The target is a SnoaL-like polyketide cyclase from Streptomycetaceae.

Target sequence: MAAQDAAGNGWSAVGYFYTALSTGDAGLMADAVDQDWTDVPSHPGLGTGVAGAEQLVGEIRSVFPDLTENITAVSRGGDRVHVSLLHCGTHSAEFAGVPATYKYVCFRGEETHTITHGLISTTEHWEDIDQFRKEVGA

Starting nanobody binder, numbered sequentially like the target: EVQLVESGGGLVQTGGSLRLSCTASGSISKFFLMGWYRQVPGTQYELVAGILNNGVIFYEDSVKGRFTISRDNAKNTLYLQMNSLKPEDTGMYYCAGFDVMRPKDSWGQGTQVTVSS

The predicted pose of the binder on its target:
């Protein structure tokens, strides 16, 4: 059975995406995102495609080396998969304008993945920065 | 390599129920993600229900409220309870598990569900 497109709603791709982030196994992004993947919002130094997604793993784990992506809900509308989660980790480098505090914190995230041919083509994300700042005492 | 075997399919009248089982030859706790997929011949596989390692569950909209996914790690078994079945639920149902180590995906052989009017 050819399973590459089996998750037309991107179930396995989304799973690999968060597993890459939670484990630091950036190579799993090849099972998660397509060659044109973009992060929204992004920053000038972040690439696209699989290489960009692998770079993201490294960047976020440089801030939170013990990052876990704790999914709390998943829903779908058409080709879009919505994920509610808690980002948890030890704040070990500058994030959201706050220098490292070395506190272990959790803050909410809401992310929407657009699925194209079974892989993620766009990730839109929002982080509860006010919660993050409160949790680290900033 | 973990083998998955589905059972419990069959012919049922509209409004009826079936319980599918997916029994693994080894521990299912190795899968960070499992799901039940269905296929009508000539179409792509569709995820019906999924379960994450942490217990978070997803259902396709067309089955919400009628189907229930569950797993029993001690028995290495994934279940799908299908209630209020409709002819549109007819198809081959597959159990799948996804791992970070190769082989990345494991699939059963499928079990046929046929819902008659």
């Amino acid at each position: 059975m050819a399973a590459q497109d089996a998750a037309g709603n991107g179930w396995s791709a989304v799973g690999y995406f968060y597993t890459a982030l939670s484990t630091g196994d950036a190579g799993l992004m090849a099972d998660a995102v397509d060659q044109d993947w973009t992060d929204v919002p992004s920053h000038p130094g972040l690439g696209t495609g699989v290489a960009g997604a692998e770079q993201l793993v490294g960047e976020i784990r440089s801030v939170f080396p013990d990052l876990t992506e704790n999914i709390t809900a998943v829903s779908r509308g058409g080709d879009r998969v919505h994920v509610s989660l808690l980002h948890c980790g030890t704040h070990s480098a500058e994030f959201a304008g706050v220098p490292a505090t070395y506190k272990y914190v959790c803050f909410r995230g809401e992310e929407t993945h657009t699925i194209t041919h079974g892989l993620i083509s766009t990730t839109e994300h929002w982080e509860d920065i006010d919660q993050f700042r409160k949790e680290v005492g900033a | 390599e973990v083998q998955l075997v589905e059972s419990g399919g069959g012919l049922v009248q509209t409004g009826g129920s079936l319980r599918l089982s997916c029994t693994a030859s080894g521990s299912i706790s190795k899968f960070f993600l499992m799901g039940w997929y269905r296929q009508v011949p000539g179409t792509q596989y569709e995820l019906v229900a999924g379960i994450l390692n942490n217990g978070v569950i997803f259902y396709e909209d067309s089955v919400k409220g009628r189907f229930t996914i569950s797993r029993d790690n001690a028995k290495n078994t994934l279940y799908l309870q299908m209630n209020s079945l409709k002819p549109e639920d007819t198809g081959m149902y597959y159990c799948a598990g996804f791992d970070v180590m190769r082989p990345k995906d494991s699939w059963g052989q499928g079990t046929q569900v046929t819902v008659s009017s």

All structures and binding changes described here come from computational prediction, not from experiment.

What happens with the binder swaps F58D and P103K together? F58, in CDR2, lies against target W11, V74, S75 and R76, while P103, in CDR3, has no lasting contact.

Result: Predicted affinity increases, and this mutant becomes the incumbent, the design to beat. D58 forms a salt bridge with target R76. K103 forms one with target D31 and also reaches Y16 and L28. Complementary charges probably help, though neither swap can be credited alone.

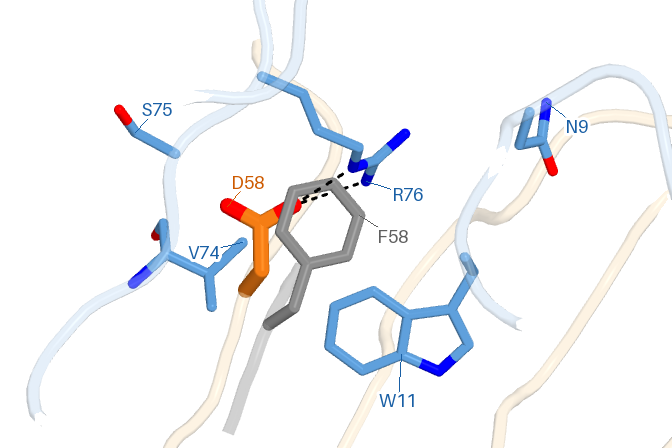
F58D, with the old side chain in gray, the new one in orange, and target residues including W11, V74 and R76 in blue. In every panel, a dashed line is a polar contact in that particular model; the description keeps to bonds found in a majority of the models.

What does F32W do in CDR1? The incumbent's F32 rests against G15 in a target helix.

Result: Computed binding is essentially unchanged, so the incumbent stays. W32 spreads across target W11, V14 and G15, but binder L52 loses target W11 and binder F98 loses target S12. The gains and losses may cancel.

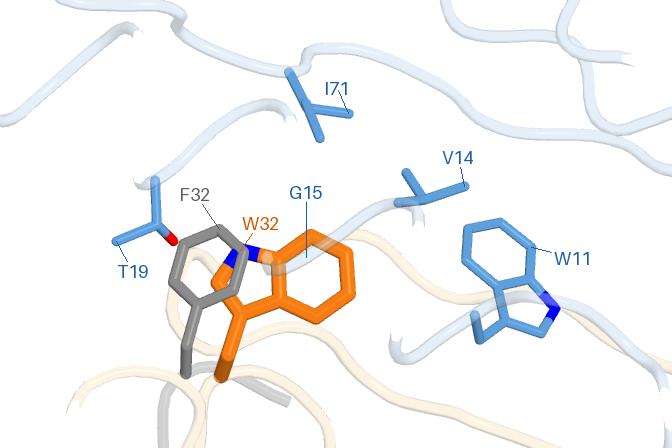
F32W with target W11, V14 and G15.

How does D105W fare? D105, in CDR3, makes no consistent contact with the target.

Result: The modelled interface improves, and the swap is kept. W105 settles against target G8 and S12, while binder F32 gains target V14 and I71. Small target residues probably leave room for a broad ring to lie close to the backbone.

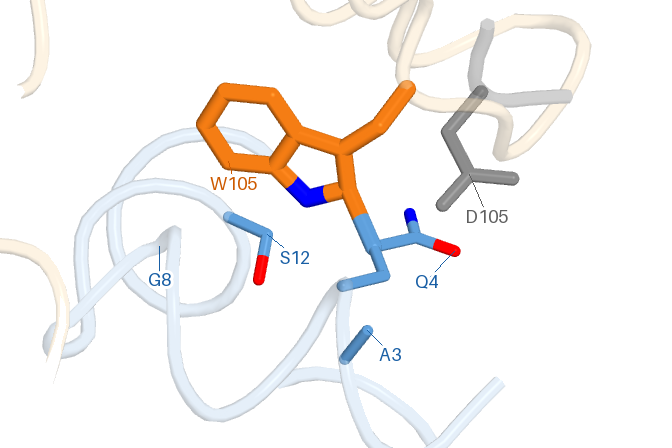
D105W with target G8 and S12.

What follows from N54H in CDR2? N54 hydrogen-bonds to the backbone of I71 in a target strand.

Result: The swap is predicted to weaken binding greatly and is dropped. The mutant cannot be placed reliably on the target, so its contacts are unknown. Histidine's bulkier ring may be unable to reproduce the amide's hydrogen-bond geometry.

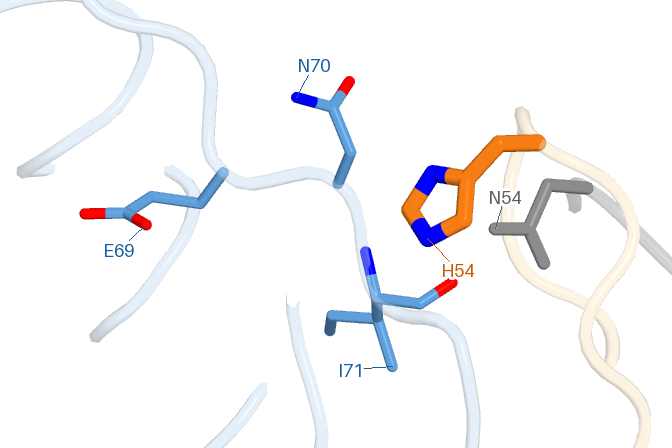
N54H with target E69, N70 and I71.

What does F32W do with W105 present? Binder F32 now touches target V14, G15 and I71.

Result: The modelled interaction gets stronger, and W32 joins the incumbent. It covers target W11, V14 and G15, as it did before. The earlier attempt differed only in lacking W105, which suggests that the larger ring's value depends on how the rest of the binder sits.

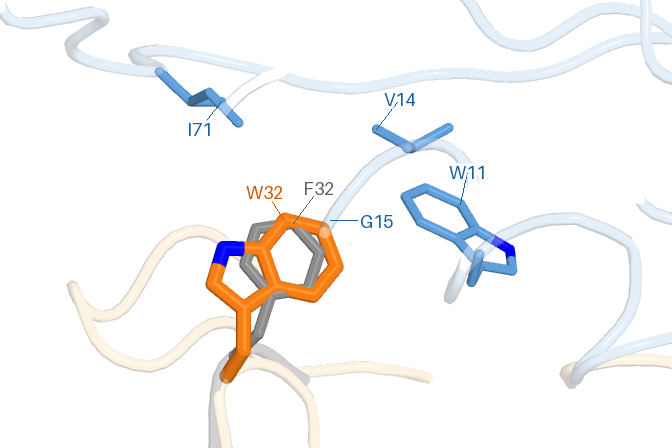
F32W with target W11, V14, G15 and I71.

What about W32L with F98L? W32 covers target W11, V14 and G15, and F98, in CDR3, meets target S12 and Y16.

Result: Computed binding goes down sharply, and both swaps are discarded. L32 retains only target G15, and L98 only target Y16. Leucine is hydrophobic but probably covers this helix less well than an aromatic ring, although the loss cannot be divided between the swaps.

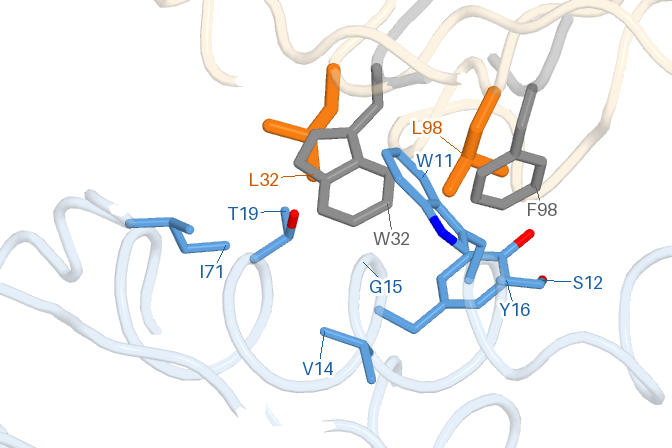
W32L and F98L with target W11, S12, V14, G15 and Y16.

What is the effect of lengthening an acidic side chain with D58E? D58 touches target V74 and forms a salt bridge with target R76.

Result: Predicted affinity holds about level, and D58 stays. E58 lies against target W11 and V74 without the salt bridge. That bridge therefore seems dispensable, perhaps because the added contact with W11 compensates.

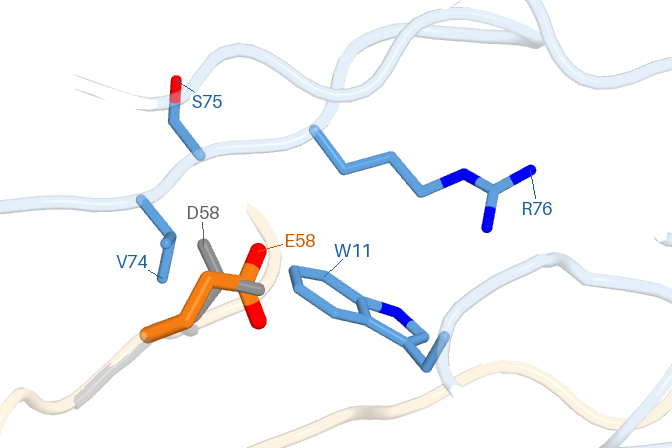
D58E with target W11, V74 and R76.

How do Y59Q and M101Q fare together? Y59, in CDR2, only grazes target R76, and M101, in CDR3, brushes target T19.

Result: The modelled interface deteriorates, so neither is kept. Q59 still skims target R76, and Q101 has no stable contact. Elsewhere, binder Y37 and W105 lose target G8, and binder Y45 loses its backbone hydrogen bond to target N9. The effect may be indirect, since the local changes explain little.

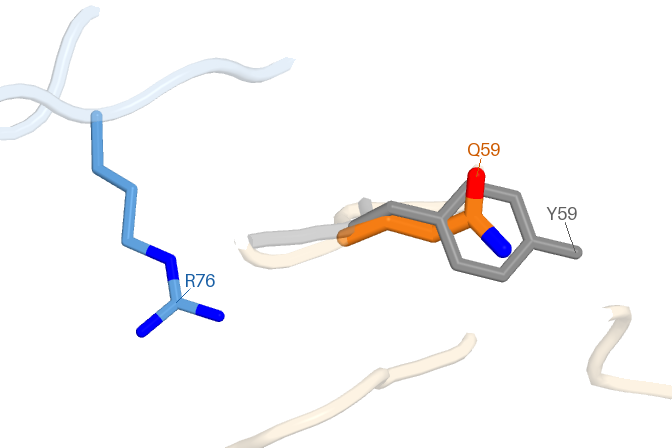
Y59Q with target R76.

What happens with W105E? The incumbent's W105 lies along target A7, G8 and S12.

Result: The modelled interaction gets much weaker, and W105 remains. E105 makes only glancing contact with target Q4 and S12, and binder framework residues Y45 and L47 lose their backbone hydrogen bonds to target N9. Like the original aspartate, glutamate probably suits this small, uncharged patch poorly.

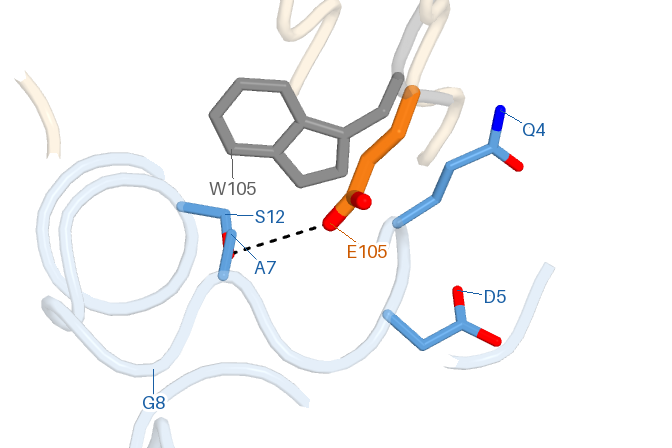
W105E with target Q4, A7, G8 and S12.

What comes of I57W with Y59R? These CDR2 residues sit at the fringe, with I57 just reaching target V74 and Y59 just reaching target R76.

Result: Predicted affinity decreases, and the incumbent stands. W57 still only brushes target V74, R59 has no lasting contact, and framework contacts with target G8 and N9 are lost. Repulsion between R59 and target R76 is possible, but the pairing leaves the cause uncertain.

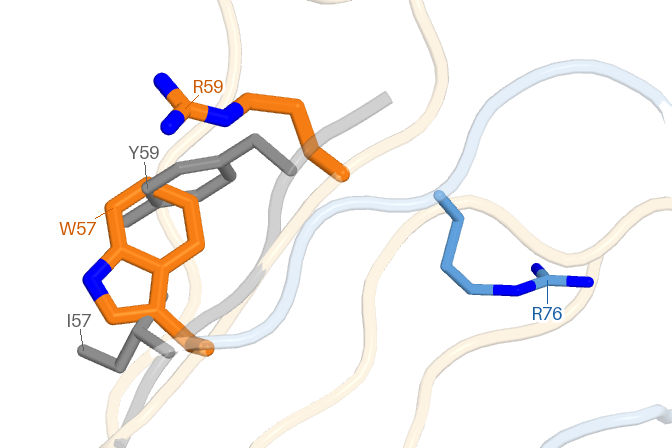
I57W and Y59R with target R76.

What does K104S do in CDR3? K104 forms a salt bridge with target D31 in the starting design, but has no regular contact in the incumbent.

Result: Computed binding hardly moves, and the swap is not adopted. S104 lightly touches target Y16. With binder K103 paired to target D31, the neighboring lysine appears unnecessary. Binder Y37 and Y45 also lose their contacts with target G8 and N9, so those losses need not signal a weaker design.

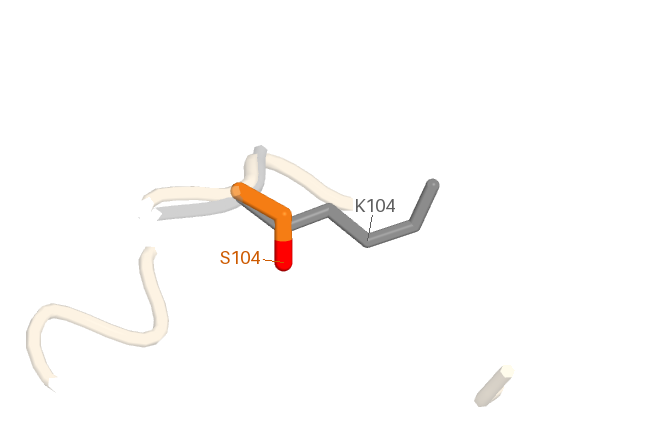
Close-up of K104S.

How does I57L compare? Binder I57 has only a faint contact with target V74.

Result: The modelled interaction stays about the same, as does the incumbent. L57 touches target V74 just as lightly. Similar hydrophobic side chains seem interchangeable at this peripheral position.

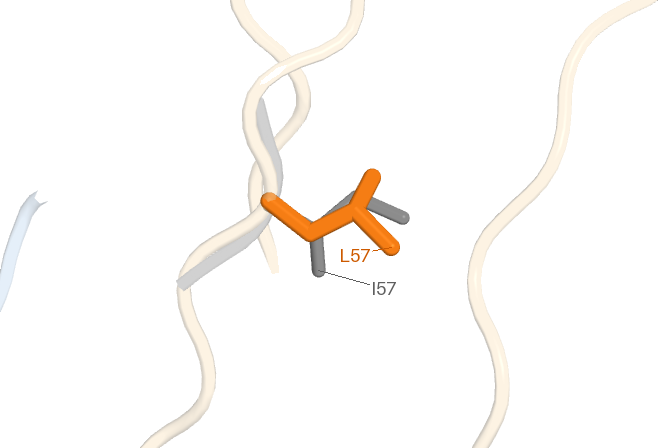
Close-up of I57L.

What follows from W32N with V100L? W32 lies over target W11, V14 and G15, while V100, in CDR3, rests against target Y16 and T19.

Result: The pair is predicted to weaken binding substantially and is set aside. N32 holds no stable contact, and L100 merely grazes target T19. A small polar residue probably cannot replace the ring, and leucine may fit less well than valine. Either swap could contribute.

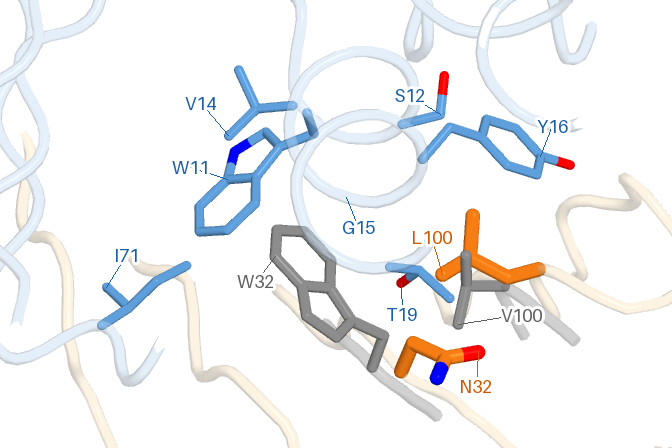
W32N and V100L with target W11, V14, G15, Y16 and T19.

What does a larger ring do in F98W? Binder F98 sits against target S12 and Y16.

Result: Predicted affinity decreases steeply, so F98 is retained. No trustworthy binding arrangement emerges, leaving no contacts to compare. The space beside the target helix may fit phenylalanine but be too tight for tryptophan.

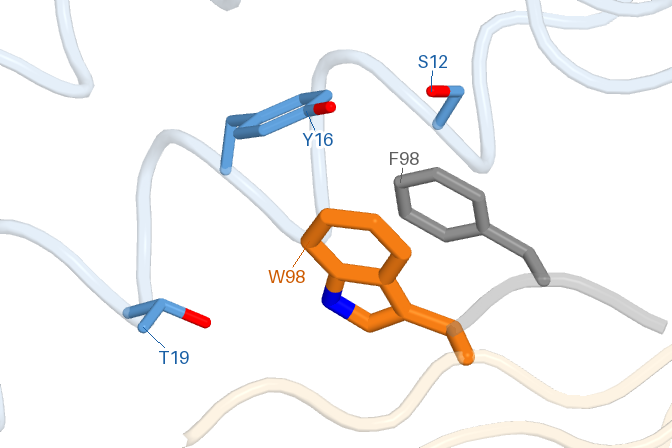
F98W with target S12, Y16 and T19.

How does L33F fare in CDR1? L33 leans against target W11.

Result: The modelled interface is comparable, and L33 stays. F33 also meets target W11. Binder E60 gains a salt bridge with target R76, while binder Y45 loses its hydrogen bond to target N9. An aromatic ring appears to offer nothing beyond leucine here.

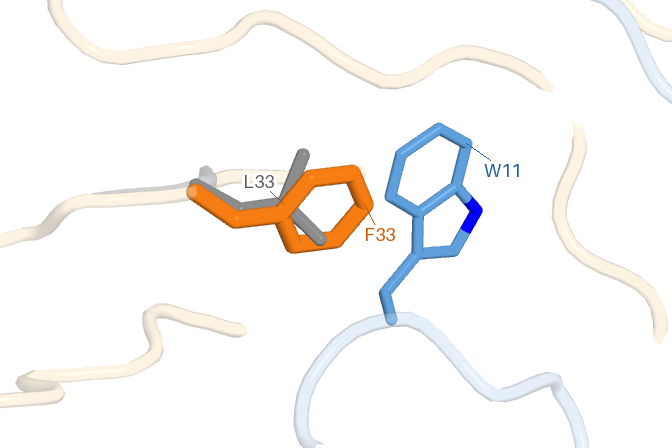
L33F with target W11.

What about L33A with W105Y? L33 contacts target W11, and W105 spans target A7, G8 and S12.

Result: Computed binding goes down a long way, and neither swap is carried forward. A33 still touches target W11. Y105 contacts target S12 and hydrogen-bonds to its backbone, but misses A7 and G8. Binder L47 also loses its backbone hydrogen bonds to target N9 and R76. Shrinking both side chains probably costs more than the new bond repays, though their shares are unknown.

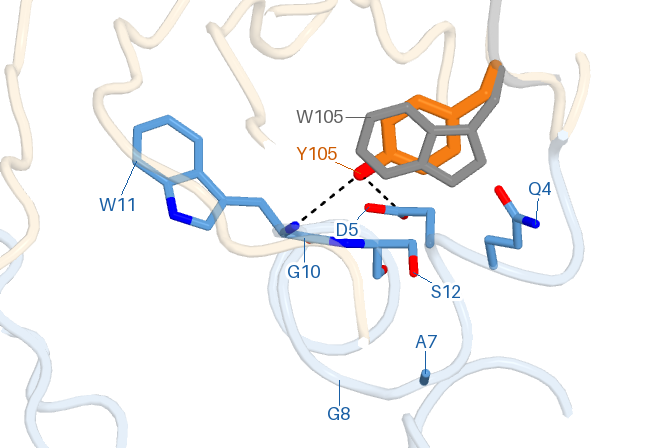
W105Y with target A7, G8 and S12.

The best design overall carries F32W, F58D, P103K and D105W, and its predicted affinity is far higher than the starting nanobody's, with a confidently modelled interface.

Final sequence: EVQLVESGGGLVQTGGSLRLSCTASGSISKFWLMGWYRQVPGTQYELVAGILNNGVIDYEDSVKGRFTISRDNAKNTLYLQMNSLKPEDTGMYYCAGFDVMRKKWSWGQGTQVTVSS

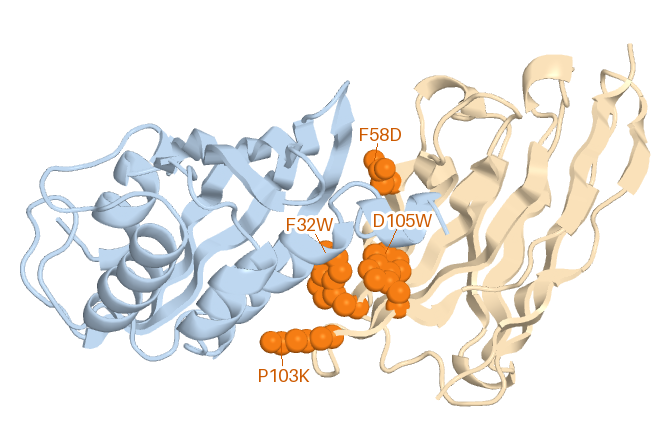
The final complex, with the target in pale blue, the binder in pale orange and side chains that differ from the start as orange spheres.

For this target, the predictions favor broad aromatic coverage of the helix around W11 and the loop before it. That means tryptophan at binder 105 against target A7, G8 and S12 and, with that in place, tryptophan at binder 32 over target W11, V14 and G15. Binder 98 suits phenylalanine beside target S12 and Y16, with V100 nearby, and binder 33 accepts leucine or phenylalanine against target W11.

On the polar side, the predictions favor keeping binder N54 for its hydrogen bond to the backbone of target I71. They also favor an acid at binder 58, near target R76, combined with lysine at binder 103, facing target D31. Binder framework residues Y37, Y45 and L47 add hydrogen bonds around target G8 and N9, while binder 57 and 104 tolerate the single swaps tried.

The swaps to avoid, on these predictions, are histidine at binder 54, tryptophan at 98 and an acid at 105. Shrinking W32 or replacing Y59 also looks unfavorable, although both are tested only alongside other swaps.